# Substitutions in a minibinder against a bacterial mRNA interferase

A loop leucine, set just after a proline, marks the site addressed on this bacterial mRNA interferase. The site also includes part of a helix and the end of the target chain.

Target sequence: MRGSLVTIAMQGDFGKPRPALIIQANQFSEHTSVTVLPITSTLVPAPLLRITLQPDSKNGLQKTSQVMIDKIMTVRCEKVSTAFGSIHADKMVEIERCLAVFLGIVK

Starting 90-residue minibinder: HFTSEDLIDLLFAMQRLYERFHDNPRLGEMIERIKDRSLDVLFAGPNASPEAERALRAEIEAFIREFEARGLESPETAEDRAFLRRIRGQ

Folding the sequences together gives this model.
Amino acid sequence: MRGSLVTIAMQGDFGKPRPALIIQANQFSEHTSVTVLPITSTLVPAPLLRITLQPDSKNGLQKTSQVMIDKIMTVRCEKVSTAFGSIHADKMVEIERCLAVFLGIVK
Amino acid sequence: HFTSEDLIDLLFAMQRLYERFHDNPRLGEMIERIKDRSLDVLFAGPNASPEAERALRAEIEAFIREFEARGLESPETAEDRAFLRRIRGQ
């Protein structure tokens, strides 16, 4: 579950699905909501806030995309698809480190 | 020896410089390497090797030299440039 790439339904929008990365710890898998980082294909040159993923067979992305470190969100589980891919471990480490810097929890 | 505060400040300086210079492939590549090395040293904490710290200093020095050789100094980069010069000697 953590490290899975999923599609989420956005509230208050025209319902266009968005790819997202699950960052919630697996120990919370029975929680009624899931915490994710959204993924965009609108590329921005901000290497601490936008982590670039190249498409490959493991992640299942169709084009160059970015994980949005600064847009953490929680959605209800019923708004989340089955996983279409998973992130490589080295990219997950990079995302986790940038997220920790963003949240101000690095000591 | 780098403090956590210096490494975090370095990461933000690299982000600001990347925003301005990502269209230059060489500068963009150097900034990405400094980001990667900075994260490695930061998250190694007290276990950071002297080799890792020397490699980071070498990349910072190389970036400063490349930046100066290209004549890219401007008021908008002055604070970040002063910061980079200060921390390379640590």

All structures and binding changes came from a computational prediction of each variant's interface, and none was measured. Each variant was built from, and compared with, the best design so far, called the current lead.

## L39→M

Binder L39, in helix 2, rested against target R97. Carrying L39→M, the binder was improved in predicted binding over the starting design and became the current lead. Methionine kept R97 and also reached target C98 and V101, suggesting that its longer, flexible chain fitted the target helix better.

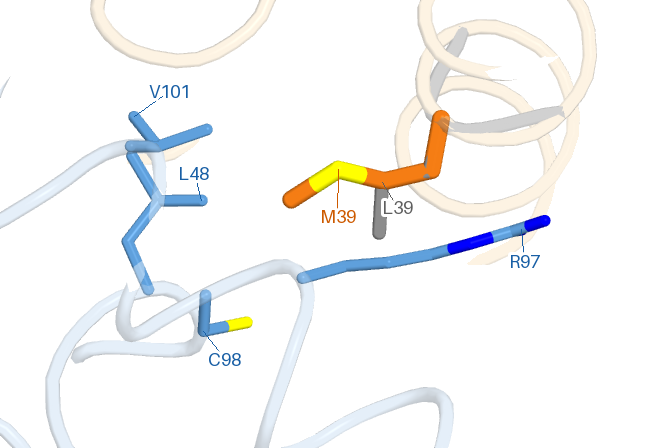
L39→M, with the old side chain gray, the new one orange, and target L48, R97, C98 and V101 blue. The close-ups each come from a single predicted structure, whose polar contacts are dashed; the text goes by what most predictions agree on, which may be fewer bonds.

## L42→V

Binder L42, in helix 2, lay against target V106. L42→V produced roughly equivalent predicted binding and was not kept. The shorter valine only grazed target V106 and K107, and the pose shifted. Binder S4 moved its hydrogen bond from the K107 backbone to that of V106, binder L7 replaced F12 against target L48, and binder Q15 left target A46. Gains and losses may have cancelled.

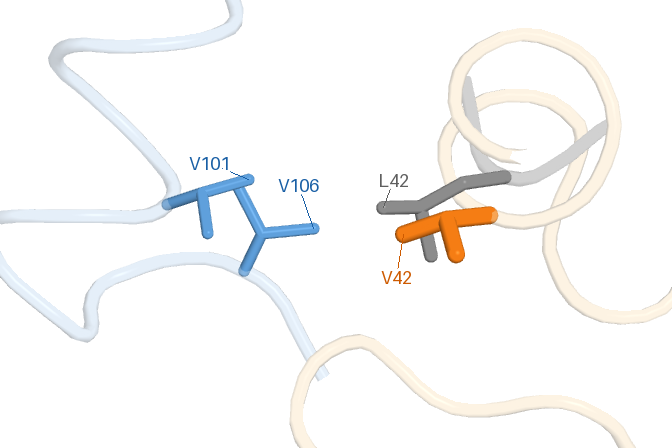
L42→V beside target V101 and V106.

## F43→L

Binder F43, in helix 2, contacted target R97, A100 and V106. Introducing F43→L greatly lowered predicted binding, and the current lead stood. The variant could not be placed reliably. Leucine probably lacked the reach to span the target's helix and tail.

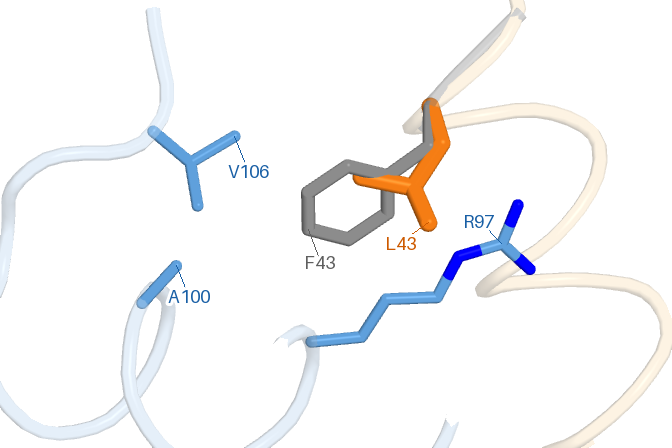
F43→L laid onto the earlier pose, with target R97, A100 and V106.

## H22→M

Binder H22, in a loop, touched target P45. In the prediction, H22→M underperformed the current lead and was dropped. No dependable pose emerged, so a preference for a ring against this proline remained conjecture.

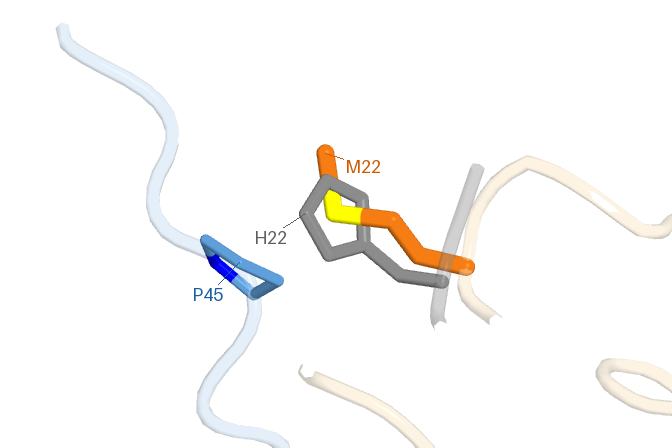
H22→M beside target P45.

## M39→W

Binder M39 lay along target R97, C98 and V101. The computed effect of M39→W was strongly unfavorable, and methionine stayed. The binding geometry was uncertain, but the rigid indole was plausibly too bulky for a space that accepted leucine and methionine.

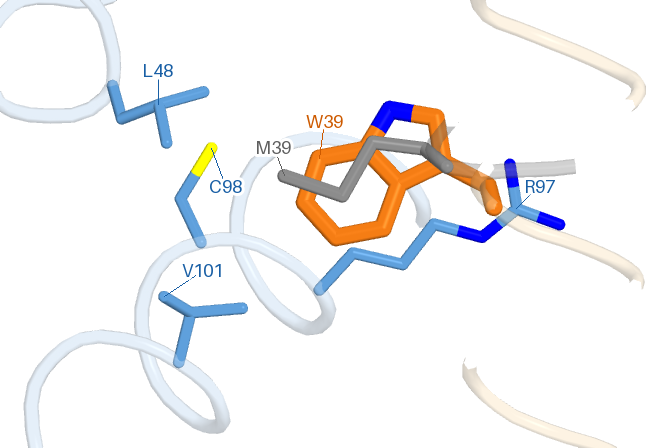
M39→W with target L48, R97, C98 and V101.

## Q15→F and K35→L

Binder Q15, in helix 1, contacted target A46, P47 and L48 and hydrogen-bonded to the L48 backbone. Binder K35, in helix 2, touched P47, hydrogen-bonded to its backbone and formed a salt bridge with target E94. Carrying Q15→F and K35→L, the binder was essentially unchanged in predicted binding, and the pair was not adopted.

F15 added target L49, L35 stayed against P47, and binder L11 reached target V101, but the hydrogen bonds and salt bridge disappeared. Added nonpolar contact may have offset those losses, although the individual effects could not be separated.

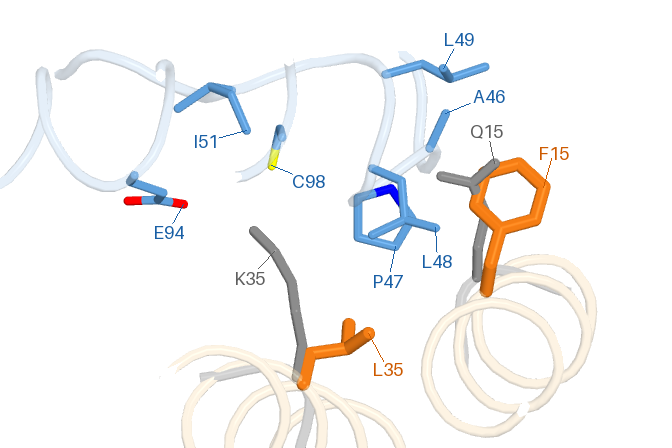
Q15→F and K35→L with target A46, P47, L48, L49, I51, E94 and C98.

## Q15→H

Binder Q15 still lay across target A46, P47 and L48, bonded to the L48 backbone. Q15→H produced tighter predicted binding and was carried forward. Histidine preserved these interactions and added target L49. It probably benefited from combining a ring with a hydrogen-bonding group, which phenylalanine lacks.

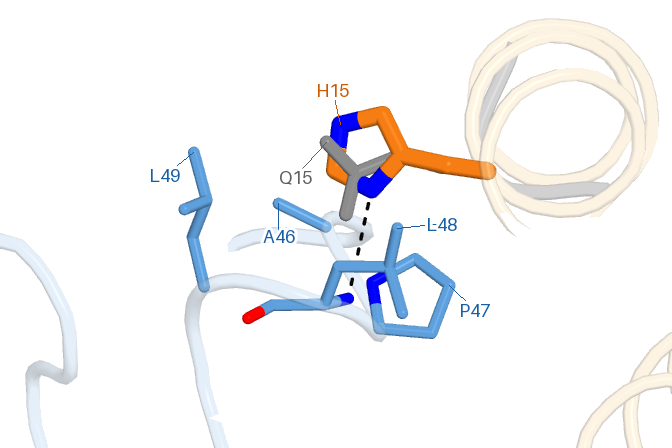
Q15→H with target A46, P47, L48 and L49.

## F43→L in the H15 background

Binder F43 still bridged target R97, A100 and V106. Introducing F43→L into the current lead sharply lowered modelled binding, and it was rejected. Again no reliable pose was found, suggesting that the gain at the target loop could not replace this aromatic contact.

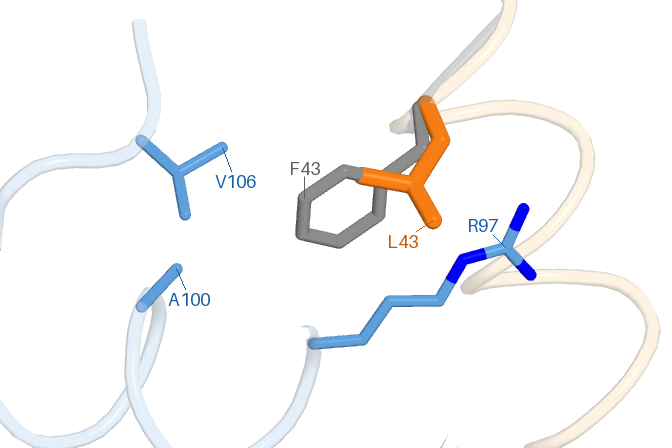
F43→L superimposed on the earlier pose, with target R97, A100 and V106.

## F43→K

F43→K placed a flexible, charged side chain where the binder's ring met target R97, A100 and V106. The variant fell far short of the current lead in predicted binding and was discarded. Its placement was unresolved. As with leucine, losing the ring was the likely cause, perhaps compounded by positive charge near R97.

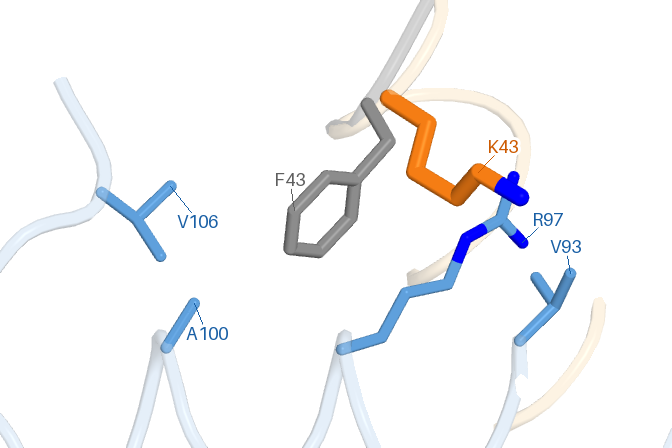
F43→K laid onto the earlier pose, with target V93, R97, A100 and V106.

## K35→L

In the current lead, binder K35 touched target P47 and paired with target E94. The predicted effect of K35→L alone was favorable, and it was kept. Leucine retained P47 without the salt bridge. Binder L11 gained target V101, binder H15 lost target L49, and binder D36 no longer sat near the like-charged E94.

Nonpolar packing and reduced repulsion may have outweighed the salt bridge. The earlier tie with Q15→F suggested that the net benefit depended on the residue at binder position 15.

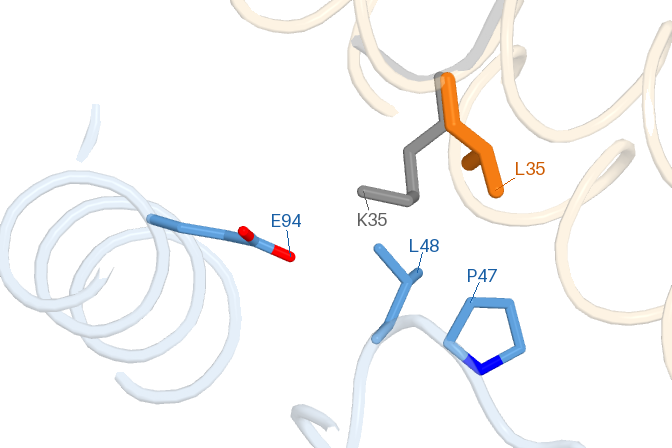
K35→L with target P47, L48 and E94.

## L11→R

Binder L11, in helix 1, contacted target L48 and V101. Carrying L11→R, the binder was severely impaired in predicted binding, so leucine remained. No trustworthy pose was obtained. Burying a long, charged side chain between hydrophobic residues was probably costly.

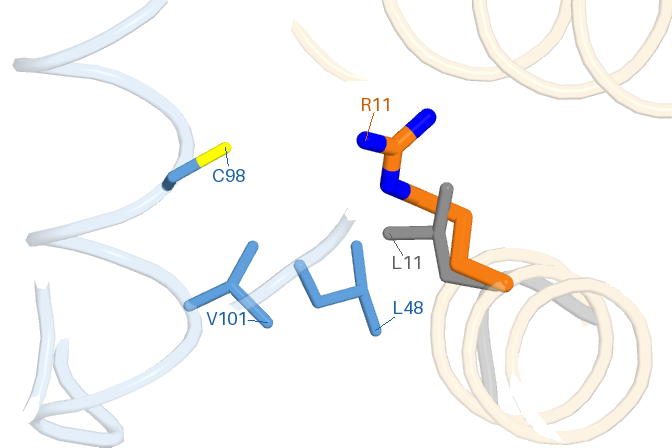
L11→R superimposed on the earlier pose, with target L48, C98 and V101.

## Y18→L

Binder Y18, in helix 1, lay against target P45 and P47. Y18→L produced much looser predicted binding and was dropped. The complex could not be modelled with confidence. Aromatic faces pack well against proline rings, and leucine presumably could not reproduce that fit.

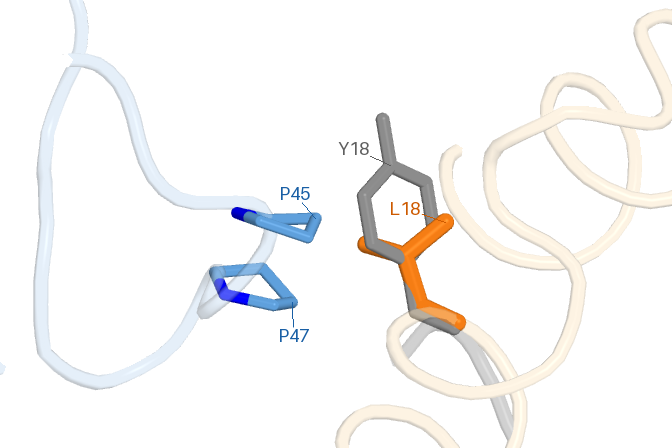
Y18→L laid onto the earlier pose, with target P45 and P47.

## D40→P

Binder D40, in helix 2, formed a salt bridge with target R97. Introducing D40→P greatly lowered computed binding, and aspartate was retained. The pose was indeterminate. Proline removes both the charge and a backbone hydrogen-bond donor, so the lost pairing, a distorted helix or both could have been responsible.

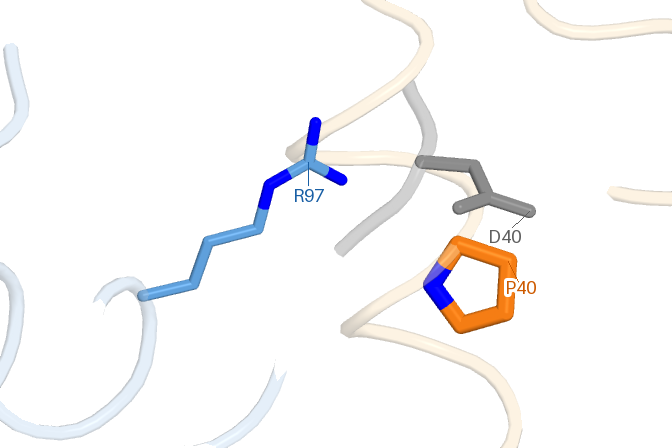
D40→P beside target R97.

## D36→K and R70→E

Binder D36, in helix 2, and R70, in helix 3, had no persistent target contact. Together, D36→K and R70→E outperformed the current lead in predicted binding, and both were adopted. Neither new residue engaged the target steadily, so contacts did not explain the gain. Longer-range electrostatics may have contributed, but neither substitution could be credited alone.

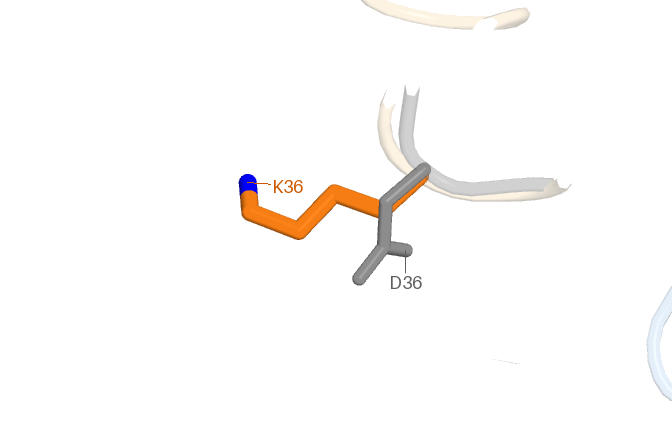
D36→K, with no target residue close enough to be drawn.

## I8→K, D9→E and G28→A

Binder I8, in helix 1, only brushed target V106, while neighboring D9 and G28, in helix 2, made no lasting target contact. The combined effect of I8→K, D9→E and G28→A on predicted binding was favorable, and all were carried forward.

K8 hydrogen-bonded to the V106 backbone and binder H15 regained target L49, whereas E9 and A28 stayed off the interface. The new bond may have helped, as may alanine's greater helix propensity, but no variant separated these effects.

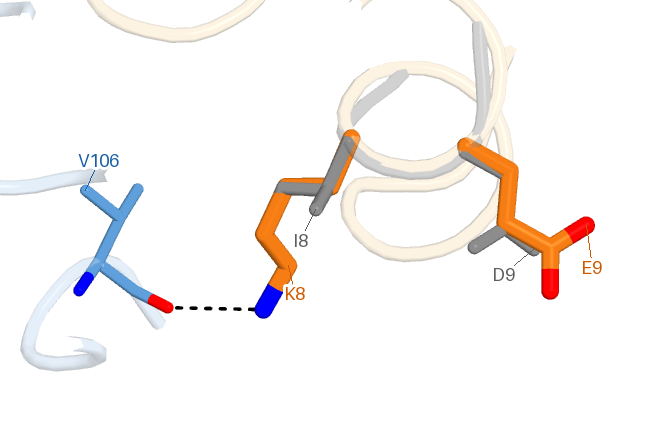
I8→K and D9→E with target V106.

## Y18→W

Binder Y18 still covered target P45 and P47. Carrying Y18→W, the binder was heavily impaired in predicted binding, and the current lead stood. Tryptophan touched the same prolines, so contacts did not account for the loss. Together with Y18→L, this suggested that tyrosine's particular size, shape or hydroxyl mattered beyond aromatic character.

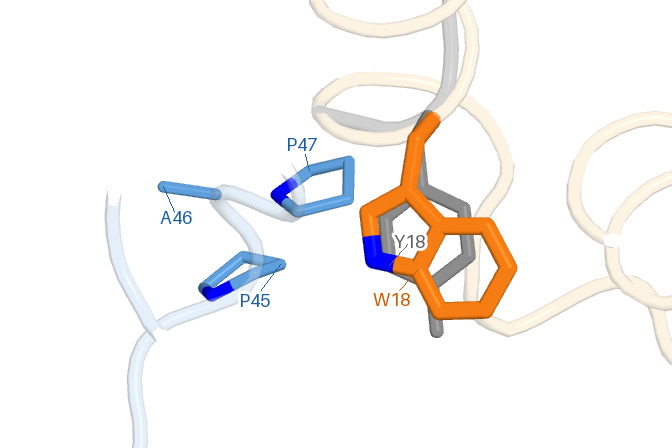
Y18→W with target P45, A46 and P47.

## Final design and target preferences

The best design carried I8→K, D9→E, Q15→H, G28→A, K35→L, D36→K, L39→M and R70→E. Its predicted binding was far better than that of the starting design, and its interface was modelled with confidence.

Final sequence: HFTSEDLKELLFAMHRLYERFHDNPRLAEMIERILKRSMDVLFAGPNASPEAERALRAEIEAFIREFEAEGLESPETAEDRAFLRRIRGQ

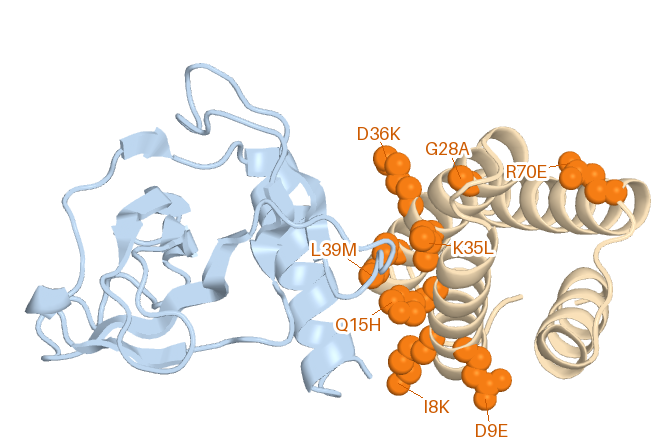
The final complex, with the target pale blue, the binder pale orange and side chains that differ from the start as orange spheres.

At the target loop from P45 to L49, the predictions favored binder Y18 across the prolines, nonpolar L35 against P47, and a hydrogen-bonding ring, H15, at the L48 backbone. Histidine was preferred to methionine at binder position 22, and hydrophobic binder L11 linked target L48 to V101.

Along the target helix and tail, they favored the binder's flexible M39, aromatic F43 and acidic D40, the last paired with target R97. Binder S4 and K8 supplied hydrogen bonds to the tail backbone, although neither was tested alone, and position 42 tolerated valine.

The binder changes to avoid, by these predictions, were positive charge at 11 or 43, loss of the ring at 18 or 43, tryptophan at 18 or 39, and proline at 40 within helix 2.